# Fitting a minibinder to a PadR domain

The target is a transcription regulator PadR N-terminal domain-containing protein, and its site poses a mixed chemical problem. A loop of small residues and prolines offers backbone groups and modest nonpolar surfaces. Beside it lie tyrosines and arginines, whose polar groups need partners if they are buried. An 83-residue minibinder has to match both kinds of surface at once.

Target sequence: MDTEPHLKKFQKELAAGTVSLVLLAVLARSDEPLYGYQIAKRLEQTGDPLLGGRQSALYPVLRNLSAAGLAESHVEPSVAGPPRRYYRITALGRAVLDAWLATWNTTRDTVDSVLKGLPK

Starting binder sequence: GSAEVKEYVRKLRPLATYKDEELQFKLFIKDENGKVVINEDVQLSPQILVSIFLSVAEDGDEDMARAILENPNFRATLEEKAQ

Predicted structure:
Amino acid sequence: MDTEPHLKKFQKELAAGTVSLVLLAVLARSDEPLYGYQIAKRLEQTGDPLLGGRQSALYPVLRNLSAAGLAESHVEPSVAGPPRRYYRITALGRAVLDAWLATWNTTRDTVDSVLKGLPK
Amino acid sequence: GSAEVKEYVRKLRPLATYKDEELQFKLFIKDENGKVVINEDVQLSPQILVSIFLSVAEDGDEDMARAILENPNFRATLEEKAQ
Repeated sequence: MDTEPHLKKFQKELAAGTVSLVLLAVLARSDEPLYGYQIAKRLEQTGDPLLGGRQSALYPVLRNLSAAGLAESHVEPSVAGPPRRYYRITALGRAVLDAWLATWNTTRDTVDSVLKGLPK
Repeated sequence: GSAEVKEYVRKLRPLATYKDEELQFKLFIKDENGKVVINEDVQLSPQILVSIFLSVAEDGDEDMARAILENPNFRATLEEKAQ
């Protein structure tokens, strides 16, 4: 009995539904704009990687957040290396994040309530 | 920080240009033991490789810098550019 394909599918679906929330929250928690490597390292520090070890997948999400006006970016020169693109949350992004957190909290409570009845 | 990484950085710094950050993350994968290694399916120009190397070295990511230098083709490319 092979459960691995079902687990992988489930993990992919969870990531697709949550990655925007997590990335926006990472930006919101930072006092400074962050470039992609810094964002990836902060995601890695939160435990099992949401991006499934494919950290380049963060870039399409950042582009979508930027297109929606929830994040913005600028390019800065670097002291010893090439220029980097930095991202920061916008005011609209902070307002949207608050609404997403309320939705997440409700969703979490609902799911946990149903799961609580399962045997060990 | 190895002395070898620092020497390549010194020689290559004048060539720093824009890099593709998305390509950088595609380049590095982890093997079954968690070791950072090169994804051999990613094609890079020499100029992009130099930019990625300088970027990861500036970030202090010794595993990524070492993975580049352990790859014979990438090492040869960096050595050619360092001339």

All structures and binding effects described here are computed, and none is measured. Each step edits the working design, the best binder so far, and is compared with it.

## 1. R13I/E21Q/E58S

Binder Arg13, in helix 1, grazes target Ala80, while Glu21, in helix 2, rests against target Tyr59 and hydrogen-bonds to it. Binder Glu58, in helix 3, hydrogen-bonds to target Ser78 and the Ala80 backbone and forms a salt bridge with target Arg84.

The result is a predicted loss, and the starting design stays. The variant has no reliable pose. Removing two acids near a target arginine may be costly, but the three edits cannot be separated.

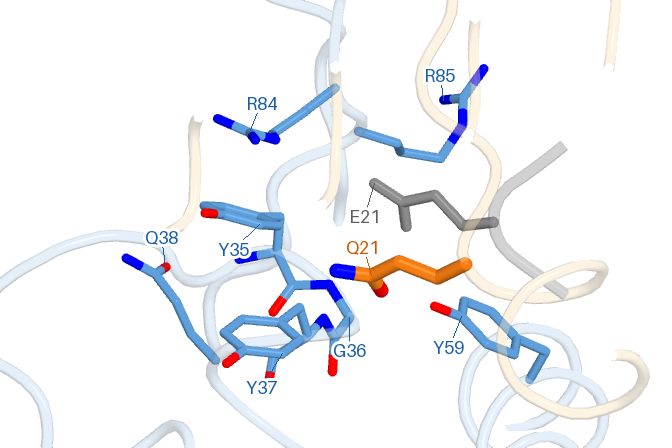
E21Q laid onto the earlier pose, with the old side chain gray, the new one orange, and target residues including Tyr59 and Arg84 blue. Throughout, dashed lines are the polar contacts of just the one model drawn; the text counts only contacts that most of the models share.

## 2. R13K/K19A/S51N

Binder Arg13 lies at the edge of target Ala80. The binder's loop residue Lys19 and helix 3 residue Ser51 both touch target Pro82.

This variant ranks better and becomes the working design. Lys13 sits against target Ala80 and hydrogen-bonds to the Val79 backbone, while Ala19 and Asn51 still meet target Pro82. Binder Ala16 loses target Gly81, and binder Ser55 loses target Pro82 and a hydrogen bond to Arg84. The new hold on the loop backbone may outweigh these losses, though no edit is isolated.

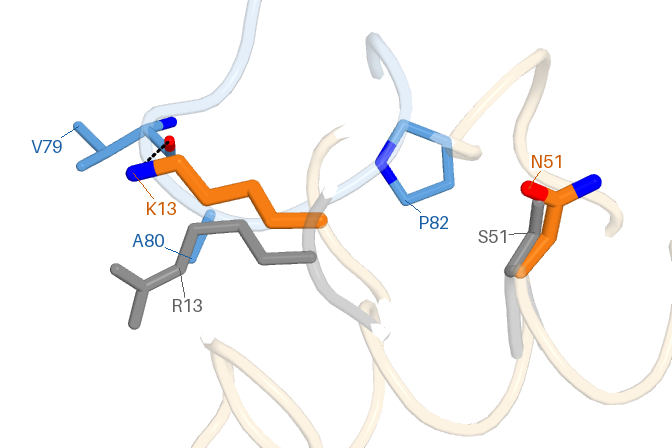
R13K and S51N beside target Val79, Ala80 and Pro82.

## 3. E21N

In the working design, binder Glu21 hydrogen-bonds to target Tyr59 and the Gly36 backbone and pairs with the charge of target Arg84.

Asparagine brings a large predicted loss and is dropped. No dependable complex emerges. The shorter, neutral amide probably cannot span the same partners, and it cannot form a salt bridge.

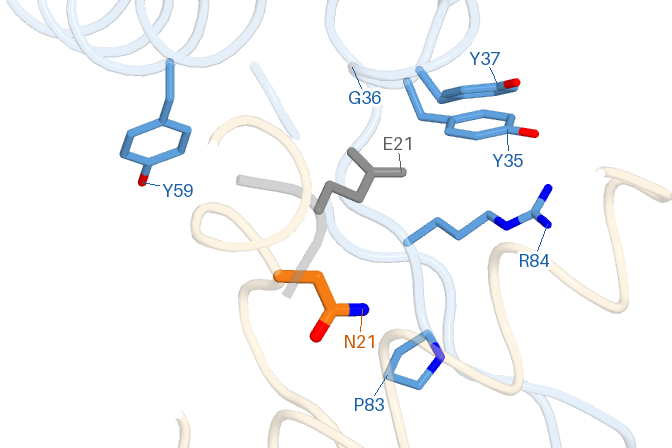
E21N among target Gly36, Tyr59 and Arg84.

## 4. Q24L

Binder Gln24, in helix 2, only brushes target Tyr37.

The leucine variant ranks far worse, so glutamine stays. Its placement is uncertain, and so faint an original contact does not explain the size of the loss.

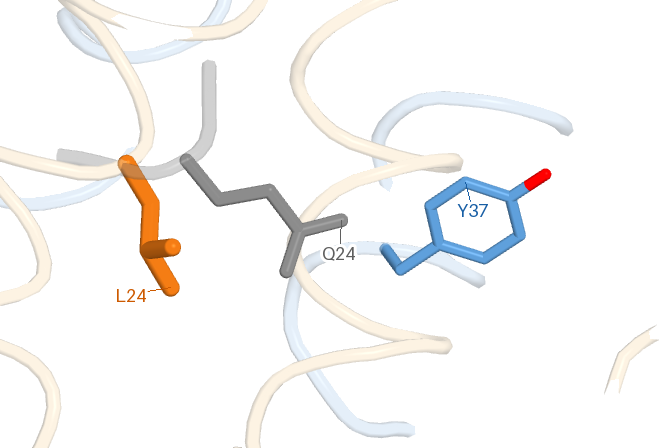
Q24L laid onto the earlier pose near target Tyr37.

## 5. K13F/D61M

Binder Lys13 meets target Ala80 and bonds to the Val79 backbone. Asp61, in a binder loop, leans on target Tyr37 and hydrogen-bonds to it.

The pair is predicted to bind far more weakly and is set aside, with no trustworthy pose. Neither nonpolar replacement can reproduce the old side chain's hydrogen bonding, a plausible cost at either position.

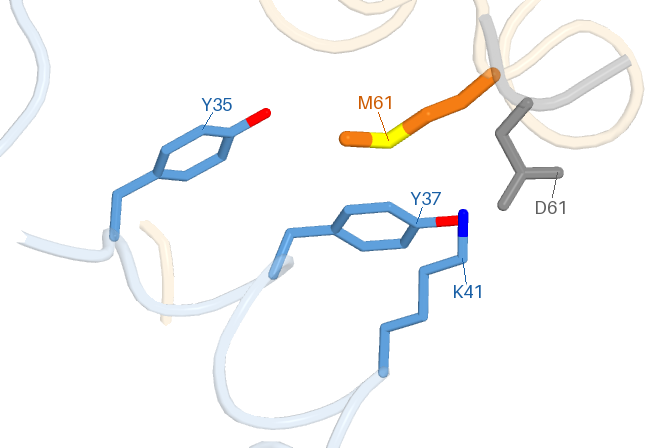
D61M beside target Tyr35, Tyr37 and Lys41.

## 6. T17K/D41S

Both positions lie in binder loops. Thr17 skims target Pro82 and Pro83, and Asp41 has no lasting contact with the target.

A large predicted loss leaves the working design unchanged. The variant cannot be placed reliably, and the old contacts reveal neither the cause nor which edit matters.

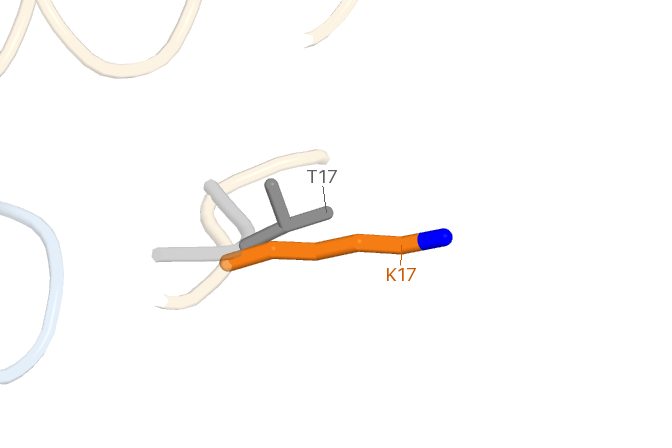
T17K, with no target residue close enough to draw.

## 7. G1S

Gly1, at the binder's N-terminus, makes no stable target contact.

Predicted binding is essentially unchanged, and glycine is retained. Serine also stays clear of the target, which likely explains the indifference.

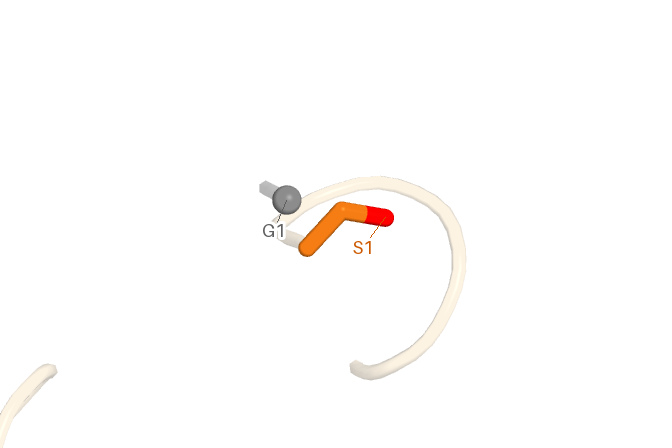
G1S, with no target residue within drawing distance.

## 8. E58Q/D59A

These neighbouring acids in binder helix 3 both form salt bridges with target Arg84. Glu58 also hydrogen-bonds to target Ser78 and the backbone of Val79 and Ala80. Asp59 bonds to target Tyr35 and touches Tyr37.

The variant ranks far worse and is discarded. It yields no clear binding geometry. Neutralizing both partners of the arginine is a likely cause, though each edit's share is unknown.

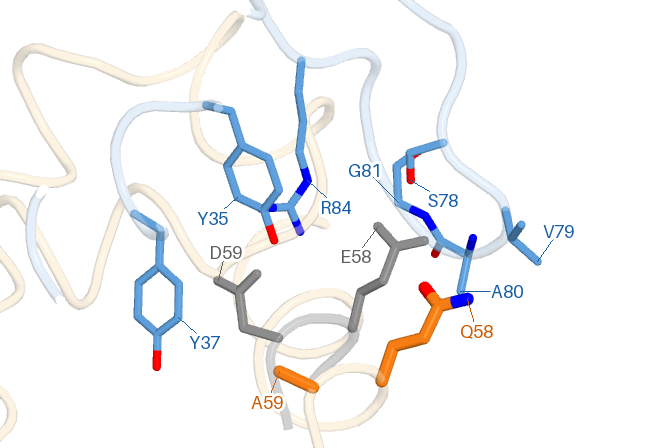
E58Q/D59A laid onto the earlier pose, with target Tyr35, Tyr37, Ser78 and Arg84.

## 9. T17I/L54W

Binder Thr17 lightly touches target Pro82 and Pro83. Leu54, in binder helix 3, just reaches target Ala80, Gly81 and Pro82.

Predicted binding is much weaker, and neither edit is kept. Tryptophan might crowd the target loop, but with an unresolved pose and a second edit this is conjecture.

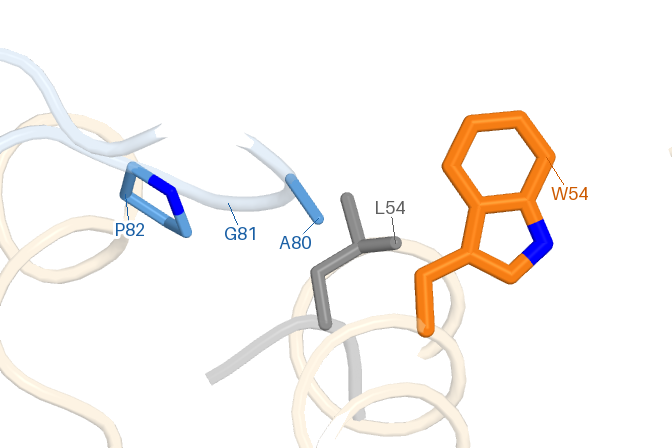
L54W laid onto the earlier pose beside target Ala80, Gly81 and Pro82.

## 10. E58R

This edit reverses the charge of binder Glu58, which links target Arg84 to the loop from Ser78 to Ala80.

It gives a predicted loss, so glutamate remains. Arg58 still bonds to target Ser78 and reaches the Pro82 backbone, and binder Leu54 settles against that proline. However, Arg58 puts a positive charge beside target Arg84, and binder Ser55 loses its backbone hydrogen bond to that residue. Repulsion in place of a salt bridge probably outweighs the added contacts.

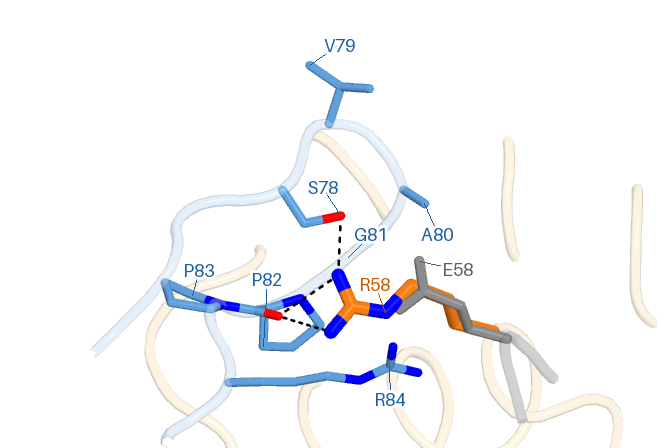
E58R with target Ser78, Ala80, Pro82 and Arg84.

## 11. T17K/A19Y

In the binder loop after helix 1, Thr17 is marginally in contact with target Pro82 and Pro83, and Ala19 rests on target Pro82.

The variant is predicted to bind far more tightly and becomes the working design. Lys17 remains peripheral, while Tyr19 lies against target Pro82. Binder Ala16 regains target Gly81, and binder Tyr18 now touches target Val75 and hydrogen-bonds to Arg85.

Aromatic rings pair well with proline, so Tyr19 may seat the loop in a way that engages its neighbours, although neither edit is tested alone. T17K also appears in step 6, so that loss probably involves D41S or the different surroundings of the lysine.

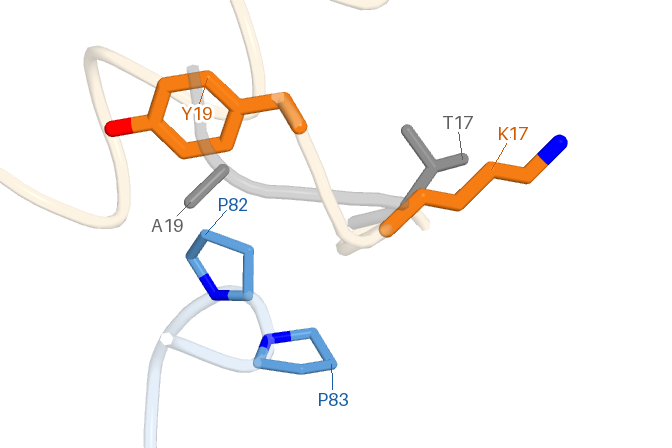
T17K/A19Y beside target Pro82 and Pro83.

## 12. K17M/Y18S/K30T

Binder Lys17 grazes target Pro82 and Pro83. Tyr18 fits against target Val75 and Pro83 and bonds to Arg85. Lys30, in binder strand 1, scarcely reaches target Glu44.

The edits produce a large predicted loss and are dropped. No pose is well supported. Serine lacks tyrosine's ring and reach, making Y18S the likeliest contributor, though the other edits may matter.

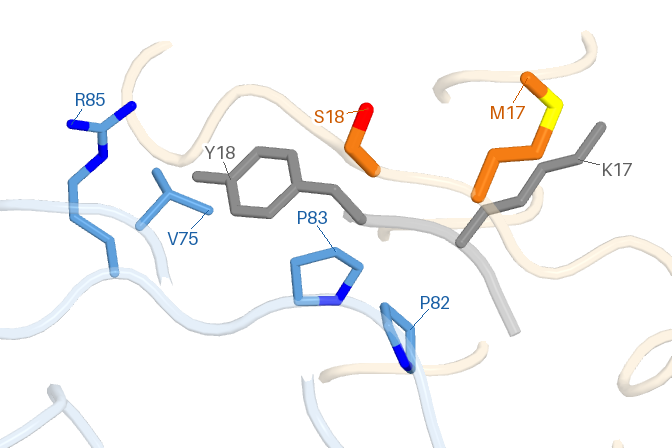
K17M and Y18S with target Val75, Pro82, Pro83 and Arg85.

## 13. M64K

Met64, in binder helix 4, has no persistent target contact.

Lysine gives a predicted gain and joins the working design. It makes no steady contact either, but binder Glu21 trades its contacts with target Gly36 and Tyr37 for packing against target Arg84 and a hydrogen bond to the Arg85 backbone. The benefit appears indirect, and the contacts do not show how it arises.

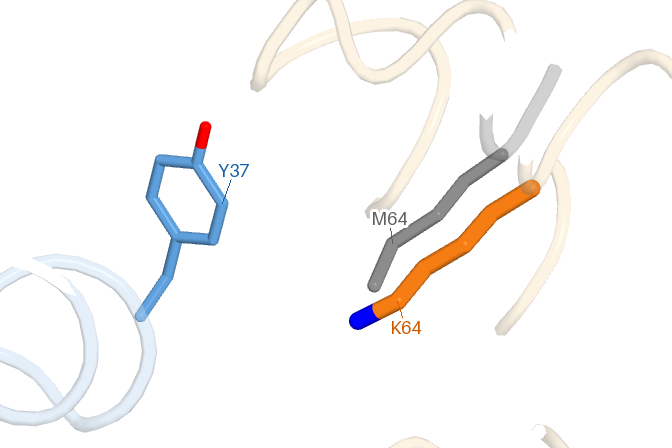
M64K with target Tyr37.

## 14. E22K/K26M/L54E

In binder helix 2, Glu22 touches target Tyr59 and forms a salt bridge with Arg63, while Lys26 brushes target Ser56. Binder Leu54 borders the target loop from Ala80 to Pro82.

This combination ranks far worse and is not carried forward. Its binding mode is unresolved. Lys22 would plausibly repel target Arg63, and Glu54 might bury an unpaired charge, but neither effect is isolated.

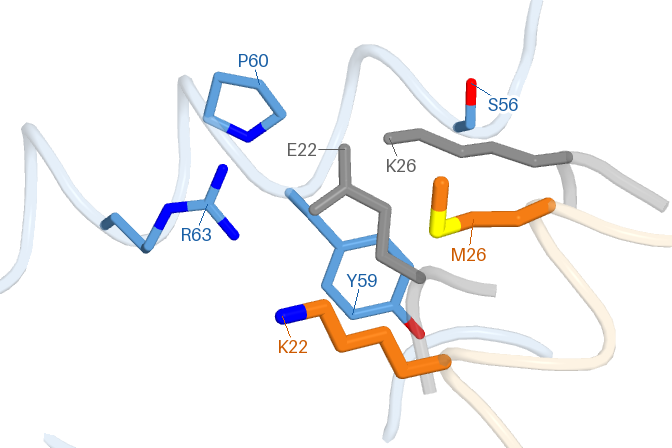
E22K and K26M laid onto the earlier pose near target Ser56, Tyr59, Pro60 and Arg63.

## 15. V5I/N51S

Val5, in binder helix 1, has no regular target partner. Binder Asn51, here returned to its starting serine, contacts target Pro82.

The variant is predicted to bind more weakly, and the working design stands. Ser51 still touches target Pro82, as binder Ser55 now does, and Glu58 gains a bond to the target Gly81 backbone. Binder Glu21, however, loses its packing against target Arg84 and its bond to the Arg85 backbone. Asparagine may support a better overall seating, or Ile5 may disturb the binder's own packing.

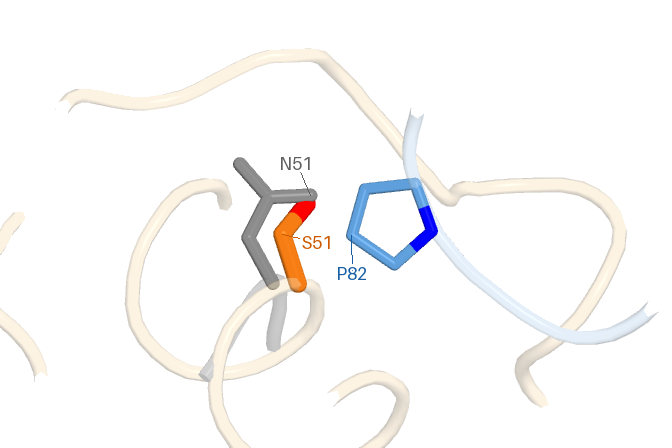
N51S beside target Pro82.

## 16. F25W

Phe25, in binder helix 2, nestles among target Gly36, Ala40, Gln55, Ser56 and Tyr59.

Tryptophan ranks worse, so phenylalanine stays. The larger ring keeps most of these neighbours and reaches target Leu58, but loses Ala40. This patch between helices seems to fit the smaller ring better.

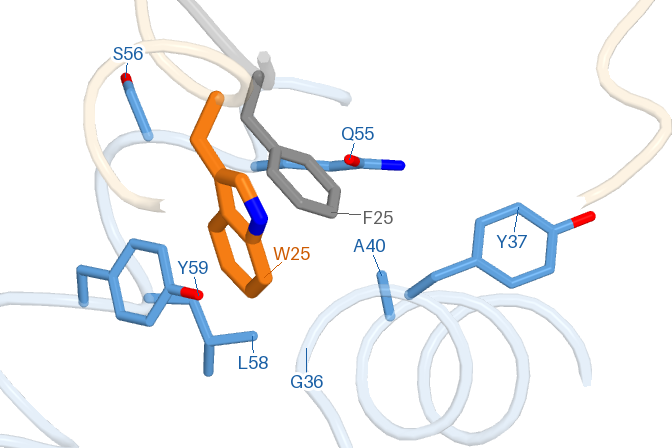
F25W among target Gly36, Ala40, Gln55, Ser56, Leu58 and Tyr59.

## 17. A16I/Y18W

Binder Ala16 lies against target Gly81 and Pro82. Binder Tyr18 spans target Val75 and Pro83 and hydrogen-bonds to Arg85.

The outcome is a large predicted loss, and both edits are discarded. Ile16 keeps alanine's partners, but Trp18 retains only target Pro83. Binder Glu21 also loses its packing against target Arg84 and its bond to the Arg85 backbone. As in step 12, tyrosine's combination of ring and hydroxyl seems hard to replace, though the bulk of Ile16 may contribute.

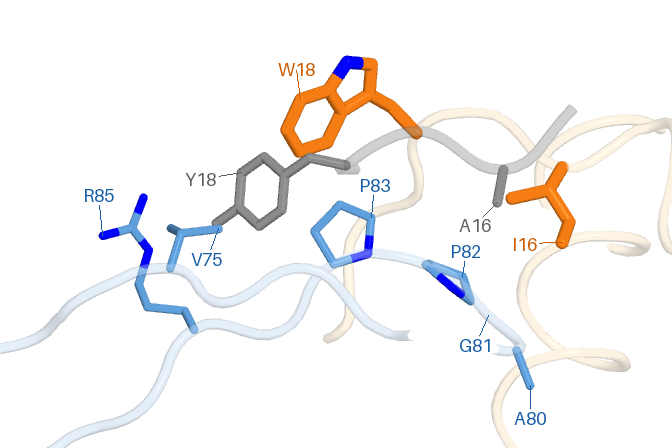
A16I/Y18W with target Val75, Gly81, Pro82, Pro83 and Arg85.

## The resulting design

The best design is the one from step 13. It differs from the start by R13K/T17K/K19Y/S51N/M64K, ranks far better, and has a confidently predicted interface.

Final binder sequence: GSAEVKEYVRKLKPLAKYYDEELQFKLFIKDENGKVVINEDVQLSPQILVNIFLSVAEDGDEDKARAILENPNFRATLEEKAQ

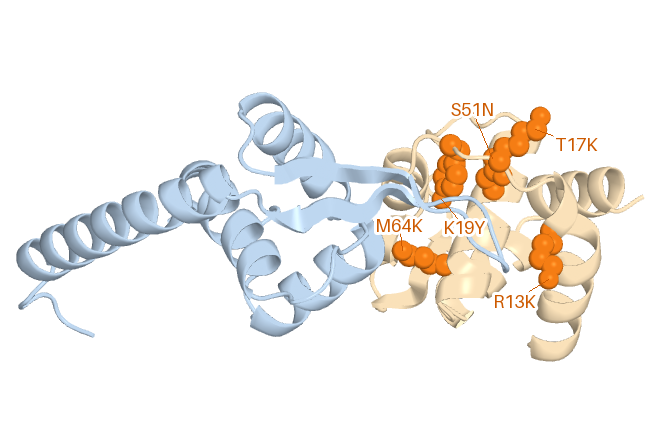
The whole final complex, with the target pale blue, the binder pale orange, and side chains that differ from the start as orange spheres.

## What this target wants from a binder

The predictions favor acids facing the target's arginines and tyrosines. Binder Glu58 and Asp59 share target Arg84, Glu22 pairs with target Arg63, and Glu21 reaches target Tyr59, Arg84 and the Arg85 backbone. Single edits support glutamate at binder positions 21 and 58, and phenylalanine over tryptophan at 25, against the target helices.

Around the target's proline loop, the favored binder has tyrosines at 18 and 19, a small alanine at 16, lysine at 13 and asparagine at 51. These preferences come from combined edits and are less certain individually. Binder Gln24 and Lys64 are also favored over the alternatives tried, despite little or no direct contact.

The predictions argue against neutralizing or reversing the interface acids, replacing binder Tyr18, and swapping polar residues at the rim for nonpolar ones. Extra bulk is no general remedy, since every variant that introduces tryptophan ranks worse.